Designing a nanobody against pyridoxine 5'-phosphate synthase

This site on pyridoxine 5'-phosphate synthase from Crocosphaera watsonii WH 0005 mixes carboxylates with aliphatic side chains along a helix and its surroundings. A binder has to cover greasy surface while compensating any acid it strips of water. Every complex here is a predicted structure, and every effect on binding is computed from such models, not measured.

Target: MLTLGVNIDHVATVRQARRTVEPDPVAAAVLAELGGANGITAHLREDRRHIQDRDIRLLRETVRTHLNLEMAATEEMVSIALDVKPDYVTLVPEKREEVTTEGGLDIAGSLEKLKMWWIASKAQTSL

Starting nanobody: QVQLVESGGGSVQPGESLRLSCQASGRLSNLNIMAWYRQAPGKQRELVARIFSSGTTKYGDSAWGRFTISRDNTRNTVYLQMTSLNVEDTAVYYCNGVRIDYEGEIWIQQYWGRGTQVTVSS

The predicted pose of the binder on its target:
Amino acid sequence: MLTLGVNIDHVATVRQARRTVEPDPVAAAVLAELGGANGITAHLREDRRHIQDRDIRLLRETVRTHLNLEMAATEEMVSIALDVKPDYVTLVPEKREEVTTEGGLDIAGSLEKLKMWWIASKAQTSL
Amino acid sequence: QVQLVESGGGSVQPGESLRLSCQASGRLSNLNIMAWYRQAPGKQRELVARIFSSGTTKYGDSAWGRFTISRDNTRNTVYLQMTSLNVEDTAVYYCNGVRIDYEGEIWIQQYWGRGTQVTVSS
């Protein structure tokens, strides 16, 4: 069975480039789910280049399928994940390294395969 | 393998102060993030204060201006100094810790204490 995860980062990229409130990645996530998406992916970068903290908070409240948060493994991003409680966390390297050796090289992000650890909800509720 | 043990809870009158302590012990007990959460009866658990390894702090809305989180990394201990307590601060206070291990594959582990009761009543 094929599952469809939809990444909405580029919707936020356009919004930030226009310096407006539209297009709204949260609205795009709703449309993606109505269109058959089985999960929504958003990458909250440390520099907030596209996705903003508002987007992740609202996505948690509105996504009906699964929310996958892509993030660096920094203390700030881990703390955000603990507060938002996405269904999945995908650890990604955010630092781009342009190799300026002879000949120059654009490094297309080569994602190192990282183990994902489920950060959501192991809260101890018993006393 | 990390244990968090809270202490310092108790009963006080409105306007008084309490200091909570939480000591981390066990293998790998040098935690990256430490925090205090609380849960009042009938309410959801909420963040009170968080402190990062850098010493940078973040406070929940209910704690702003009245509570101070601090940590002693040599003792693997986090503290919550609570002042100007009122009845709405009555709750079980939980210590929370997170370890991020960068050696080899990245591992993120979360730990919780059993909680300590704080009761504010006249």
């Amino acid at each position: 069975m094929l599952t469809l995860g939809v990444n909405i980062d580029h919707v936020a990229t356009v919004r930030q480039a226009r310096r407006t409130v539209e297009p709204d990645p949260v609205a795009a996530a709703v449309l993606a789910e109505l269109g058959g998406a089985n999960g929504i992916t958003a990458h909250l970068r440390e520099d907030r280049r596209h996705i903003q903290d508002r987007d992740i908070r609202l996505l948690r409240e509105t996504v009906r399928t699964h929310l996958n948060l892509e993030m660096a493994a920094t203390e700030e991003m881990v703390s955000i994940a603990l507060d938002v409680k996405p269904d999945y966390v995908t650890l990604v390297p955010e630092k781009r390294e342009e190799v300026t050796t002879e000949g120059g090289l654009d490094i297309a992000g080569s994602l190192e395969k990282l183990k994902m650890w489920w950060i959501a909800s192991k809260a101890q509720t018993s006393l | 393998q990390v244990q968090l043990v809270e202490s310092g809870g108790g009963s006080v009158q409105p306007g008084e102060s309490l200091r909570l302590s939480c000591q981390a012990s066990g293998r790998l007990s040098n935690l990256n993030i430490m925090a205090w959460y609380r849960q009042a009866p009938g309410k959801q658990r909420e963040l009170v204060a968080r402190i990062f390894s850098s010493g940078t702090t973040k406070y929940g809305d209910s704690a702003w201006g009245r509570f101070t989180i601090s940590r002693d990394n040599t003792r693997n201990t986090v503290y919550l100094q609570m002042t100007s307590l009122n009845v709405e601060d009555t709750a079980v206070y939980y210590c929370n810790g997170v370890r991020i291990d960068y050696e080899g594959e990245i591992w993120i582990q979360q730990y919780w204490g059993r909680g300590t009761q704080v009761t504010v009543s006249s």

Numbering is sequential along each chain, not an antibody scheme. Residues are the binder's unless marked as the target's. Each design modifies the running best, initially the starting nanobody.

1. What does I33A do in CDR1? Result: The predicted effect is strongly negative. Ile33 lies against target Glu75 and Val78, and with alanine no reliable complex emerges. A methyl group probably cannot fill that space.

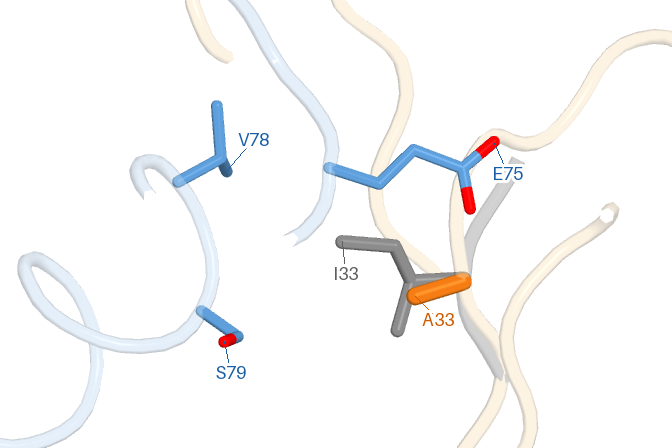
I33A near target Glu75, Val78 and Ser79, with the old side chain gray, the new one orange and target residues blue. Dashes in these pictures mark polar contacts in a single prediction; the description keeps to bonds found in a majority of the models.

2. How does R50N + I100A fare? Result: It is expected to be a much weaker binder. Arg50 in CDR2 forms a salt bridge with target Asp83, while Ile100 in CDR3 covers target Glu75 and Val78. The shorter pair yields no dependable pose, and either loss could be responsible.

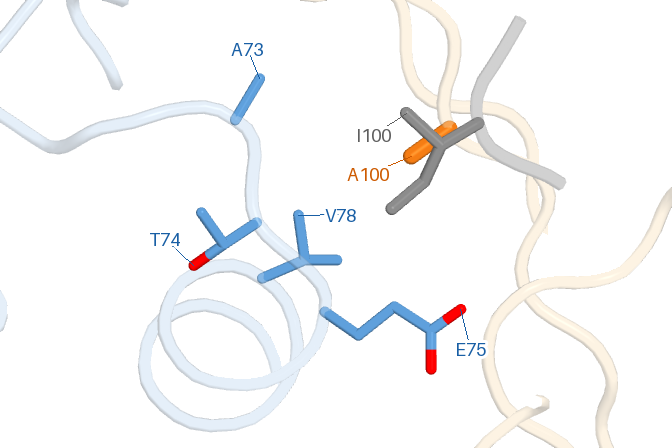
I100A beside target Ala73, Glu75 and Val78.

3. What follows from N32S + R50Y + S53R + Y102K? Result: The calculation heavily disfavors it. Asn32 and Ser53 ordinarily meet target Glu75, Arg50 pairs with target Asp83, and Tyr102 hydrogen-bonds to the backbone of target Ala73. With all these altered, placement becomes uncertain.

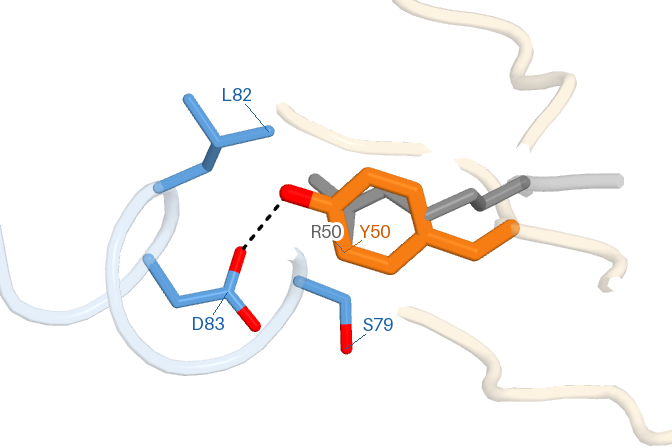
R50Y beside target Ser79, Leu82 and Asp83.

4. Does E105P in CDR3 matter? Result: Predicted binding is essentially unchanged. Neither side chain holds a steady target contact, which may explain the tolerance, although the pose moves and Ile108 leaves target Ile119.

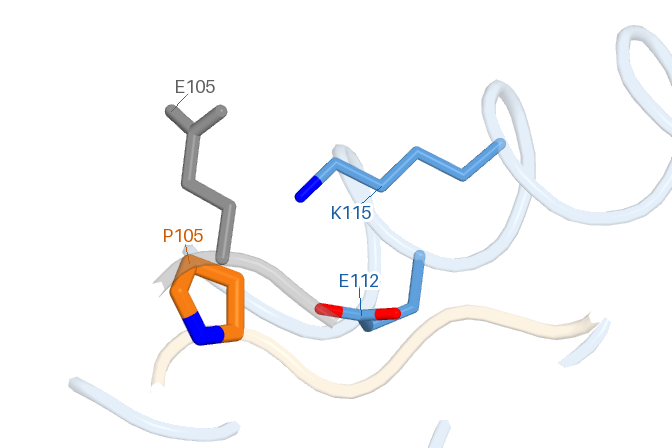
E105P with target Glu112 and Lys115.

5. What about I33A + R50P + I106P + I108T? Result: Predicted binding is sharply reduced, and no credible complex forms. In CDR3, Ile106 had covered target Ala73 and Leu91, and Ile108 target Val78 and Ile119. Arg50's charge also goes, but I33A alone already causes a comparable drop.

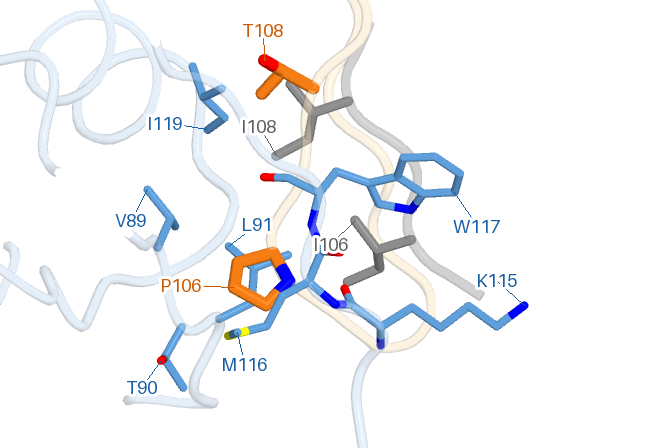
I106P + I108T near target Leu91, Trp117 and Ile119.

6. How does I33A + I106L compare? Result: This pair is expected to reduce affinity greatly. Leucine keeps position 106 hydrophobic, yet the model finds no settled pose. It evidently cannot offset the loss of Ile33, and its own effect is unknown.

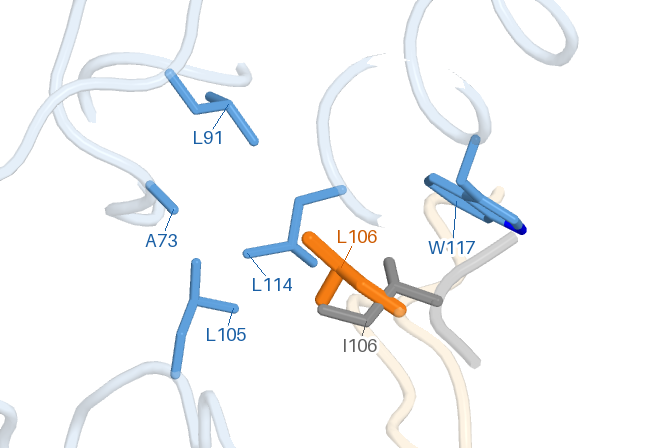
I106L near target Ala73, Leu91 and Trp117.

7. What happens with Y102P? Result: The calculation favors it, making it the running best. Proline gives up tyrosine's hydrogen bond and only grazes target Ala73. In the shifted pose, Trp107 gains target Leu91 and framework Trp112 gains target Ser121, while Ile108 leaves target Ile119. Proline's restricted backbone may help shape CDR3.

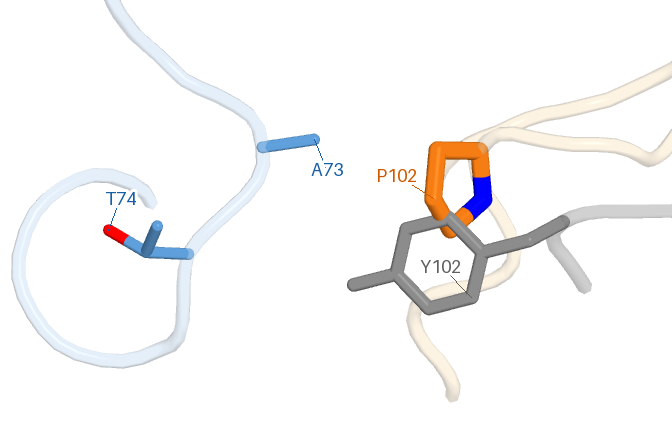
Y102P beside target Ala73 and Thr74.

8. What does V98T + I100F + P102F + Y111R do to CDR3? Result: The predicted effect is negative. Thr98 settles against target Leu82, and Phe102 against target Ala73, Val78 and Leu91, but Phe100 lacks isoleucine's contact with target Ala73. Arg111 only brushes target Gln124. The pose moves, breaking hydrogen bonds from Asn32 to target Glu75 and Arg50 to target Ser79, and Lys58's salt bridge to target Asp83. The added packing apparently cannot repay these losses.

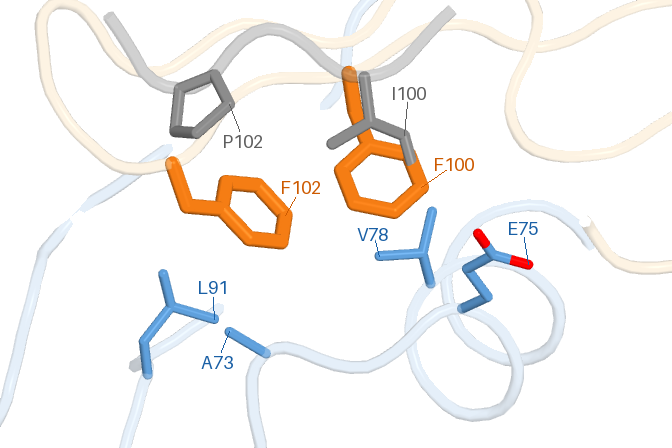
I100F + P102F with target Ala73, Glu75, Val78 and Leu91.

9. How does K58L + Y111F perform? Result: A weaker binder is expected. Leucine cannot reproduce the CDR2 lysine's salt bridge to target Asp83 and merely skims target Ser79. Position 111 has no steady contact either way, so the lost charge is the likelier cause, though Trp107 and Trp112 also lose packing.

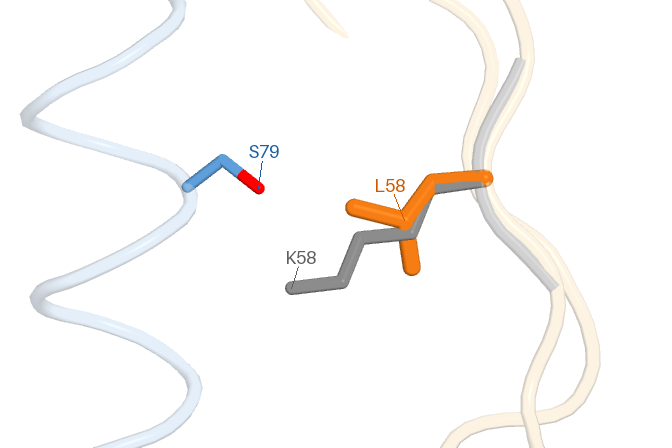
K58L near target Ser79.

10. What comes of R50T + Q110V? Result: Predicted binding falls steeply, leaving no trustworthy pose. Arg50 in the running best hydrogen-bonds to target Ser79, lies on target Leu82 and pairs with target Asp83. Gln110 makes only glancing contacts, so threonine's short reach is the main suspect.

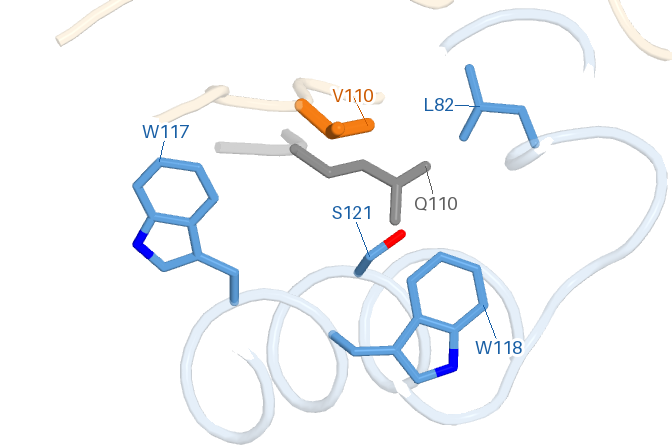
Q110V near target Leu82, Trp117, Trp118 and Ser121.

11. How about S53L + E105F + I106V + I108V? Result: The set is strongly disfavored by the calculation, which cannot place it reliably. Leucine lacks the hydroxyl that Ser53 offers target Glu75, and valine shortens a side chain resting on target Val78 and Trp117 at position 108. Either could matter, whereas positions 105 and 106 had no steady contacts.

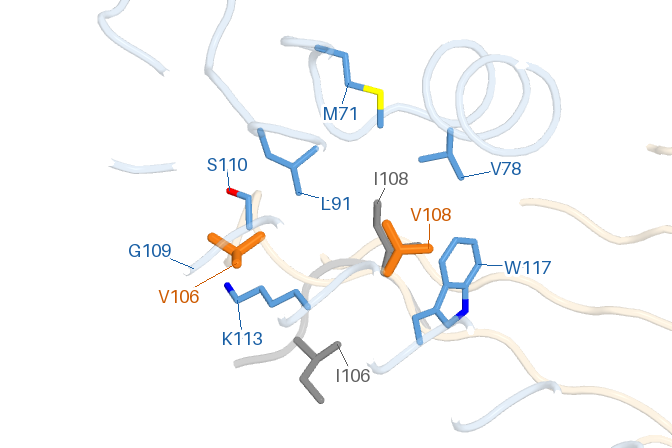
I108V + I106V near target Val78, Leu91 and Trp117.

12. What does L28G change in CDR1? Result: The predicted effect is about neutral. Neither residue steadily touches the target, and the running best stands. The pose shifts and Trp112 leaves target Ser121, at little apparent cost.

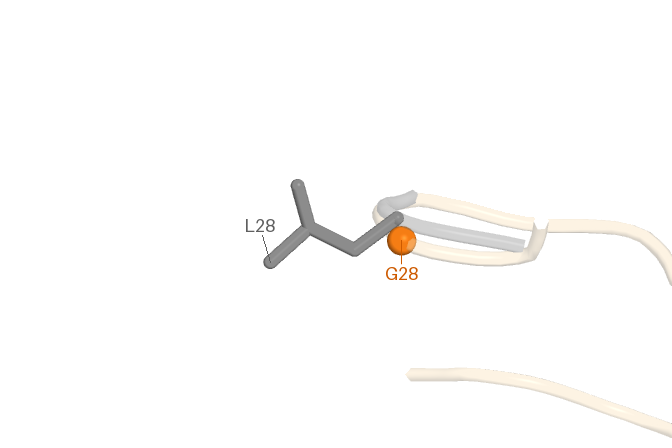
L28G, with no target residue close enough to draw.

13. What does R50N do alone? Result: It is expected to reduce affinity drastically, and no convincing complex remains. Asparagine is polar but neutral and short, so it probably cannot pair with target Asp83 while spanning target Ser79 and Leu82. This substitution could by itself account for design 2.

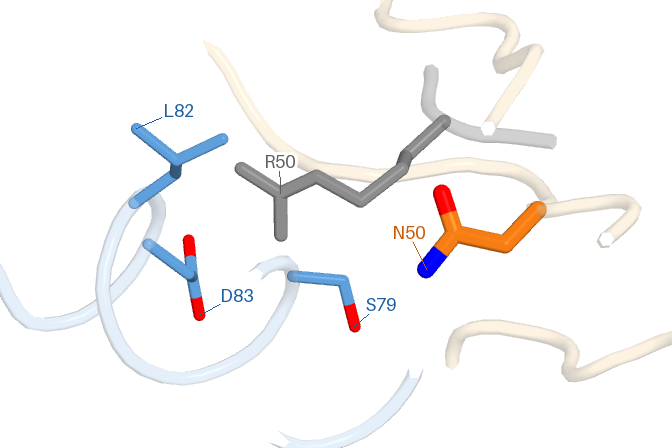
R50N beside target Ser79, Leu82 and Asp83.

14. How does N32R + K58H + W107M + Q109K turn out? Result: A far weaker binder is predicted, with its placement unresolved. The set disturbs Asn32's hydrogen bond to target Glu75, Lys58's bridge to target Asp83 and Trp107's packing on target Leu91. Gln109 had no steady partner. The individual costs cannot be separated.

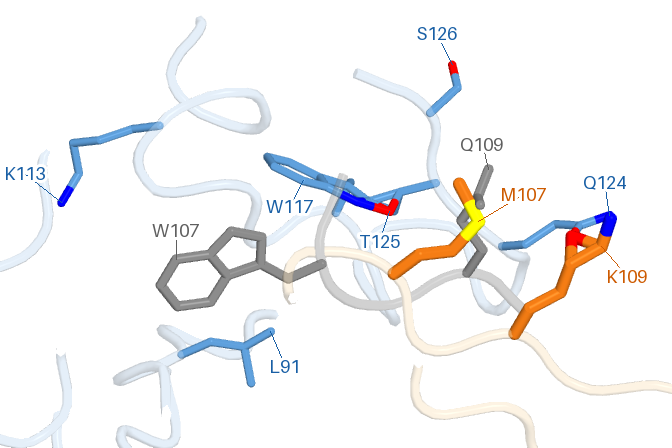
W107M + Q109K near target Leu91, Trp117 and Gln124.

15. What is the effect of N30D + I108L? Result: Predicted binding is improved, and both substitutions join the running best. Position 30 in CDR1 still has no steady contact. Leu108 keeps target Val78 but releases target Trp117, and Trp107 gains target Ala73 as the pose adjusts. Leucine's different branching may help seat the loop, though Asp30 could also contribute.

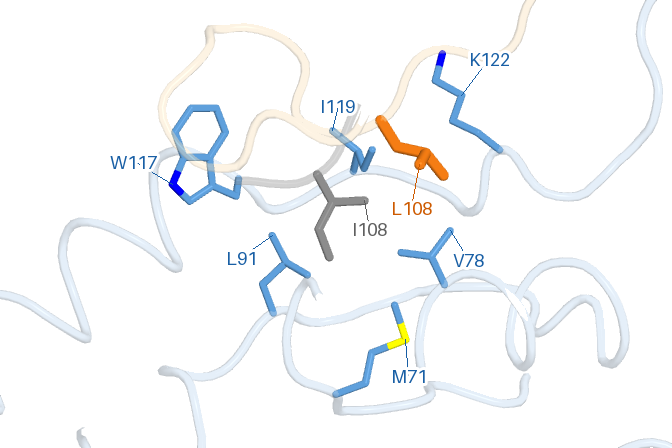
I108L among target Met71, Val78, Leu91 and Trp117.

16. What follows from I100F + P102I + G104T + L108I? Result: The predicted effect is very negative. Phe100 loses target Ala73, Ile102 scarcely reaches it, and Thr104 finds no partner. Ile108 adds target Leu82, and other packing appears, but Arg50's hydrogen bond to target Ser79, Lys58's salt bridge and Trp107's contact with target Met71 disappear. As in design 8, new packing seems a poor trade for polar bonds.

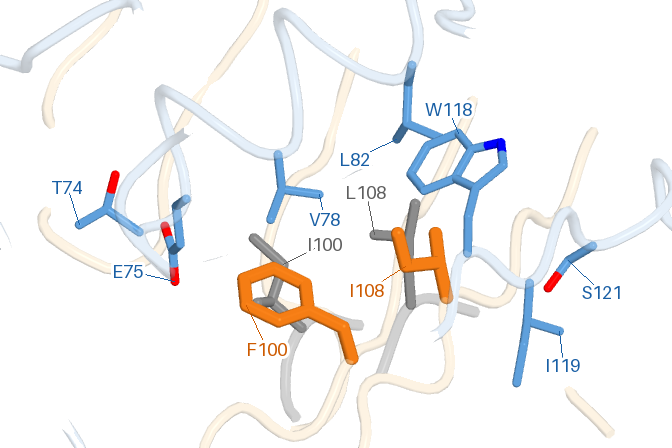
I100F + L108I near target Glu75, Val78 and Leu82.

17. How does L28G + D101N + E105P + I106R fare? Result: It is expected to enhance affinity and becomes the running best. Gly28, Asn101 and Arg106 make no steady contacts, and Pro105 just brushes target Lys122. The shifted pose brings Arg50 onto target Leu82 and Phe52 onto target Glu76. L28G and E105P were each neutral earlier. A less negative CDR3 may suit this acidic site, but the contacts do not single out a cause.

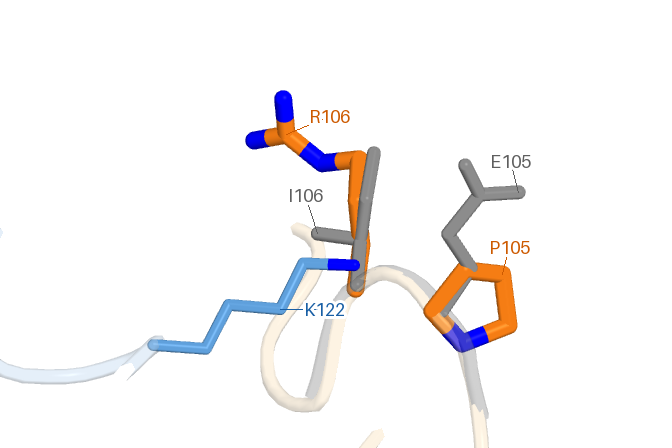
E105P + I106R near target Lys122.

18. What does N32S + I33L + S53D + P105I do? Result: Predicted binding is greatly reduced. Ser32 loses asparagine's hold on target Glu75, and Asp53 puts a negative charge beside that acid, probably repelling it. Leu33 exchanges target Glu75 and Val78 for target Leu82, while Ile105 only grazes target Met116. Ser54 and Thr56 gain hydrogen bonds to target Glu75, but Arg50 loses its bond to the backbone of target Ser79.

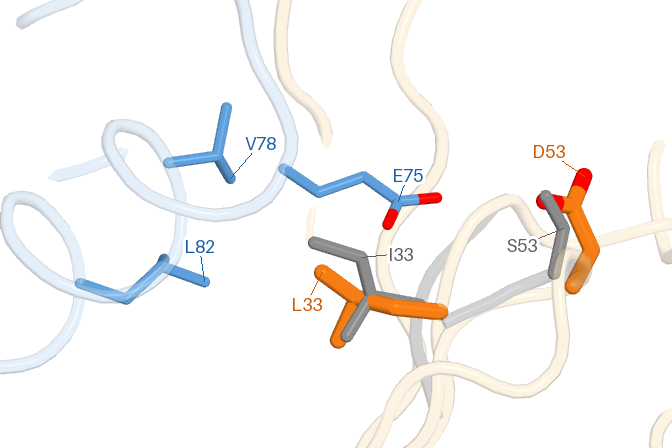
I33L + S53D with target Glu75, Val78 and Leu82.

The overall best is design 17, carrying L28G + N30D + D101N + Y102P + E105P + I106R + I108L. Its interface is modelled with confidence, and its predicted binding is far better than the starting nanobody's.

Final nanobody: QVQLVESGGGSVQPGESLRLSCQASGRGSDLNIMAWYRQAPGKQRELVARIFSSGTTKYGDSAWGRFTISRDNTRNTVYLQMTSLNVEDTAVYYCNGVRINPEGPRWLQQYWGRGTQVTVSS

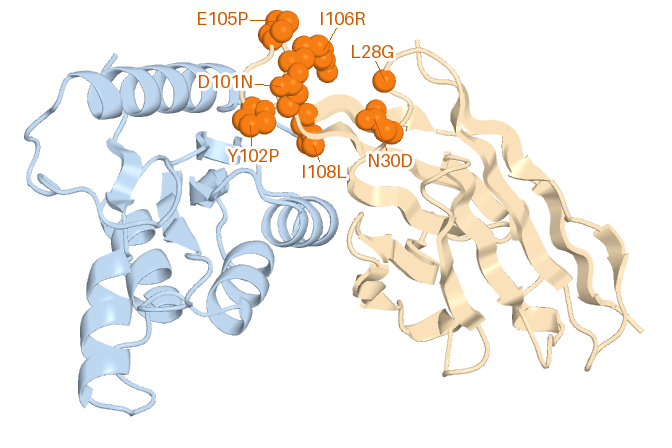
The whole final complex, with the target pale blue, the binder pale orange and side chains that differ from the start as orange spheres.

The predictions favor a binder that satisfies the target's acids. Arg50 supplies a long, positive side chain for target Ser79 and Asp83, with Lys58 also pairing with that aspartate. Small, neutral hydrogen-bond donors, Asn32 and Ser53, meet target Glu75.

Beside these, the models favor fitted hydrophobic packing: Ile33 and Ile100 over target Glu75 and Val78, Phe52 along the same helix, and Leu108 on target Val78 and Leu127. Pro102 rests on target Ala73, while Trp107's broad ring covers target Met71, Ala73, Val78, Val89 and Leu91. Positions 28 and 105 tolerate glycine and proline, respectively.

The clearest things to avoid are alanine at 33 and asparagine at 50, each predicted to be very costly alone. The calculations also argue against an acid at 53, phenylalanine at 100 and loss of Lys58, though those appear only alongside other substitutions.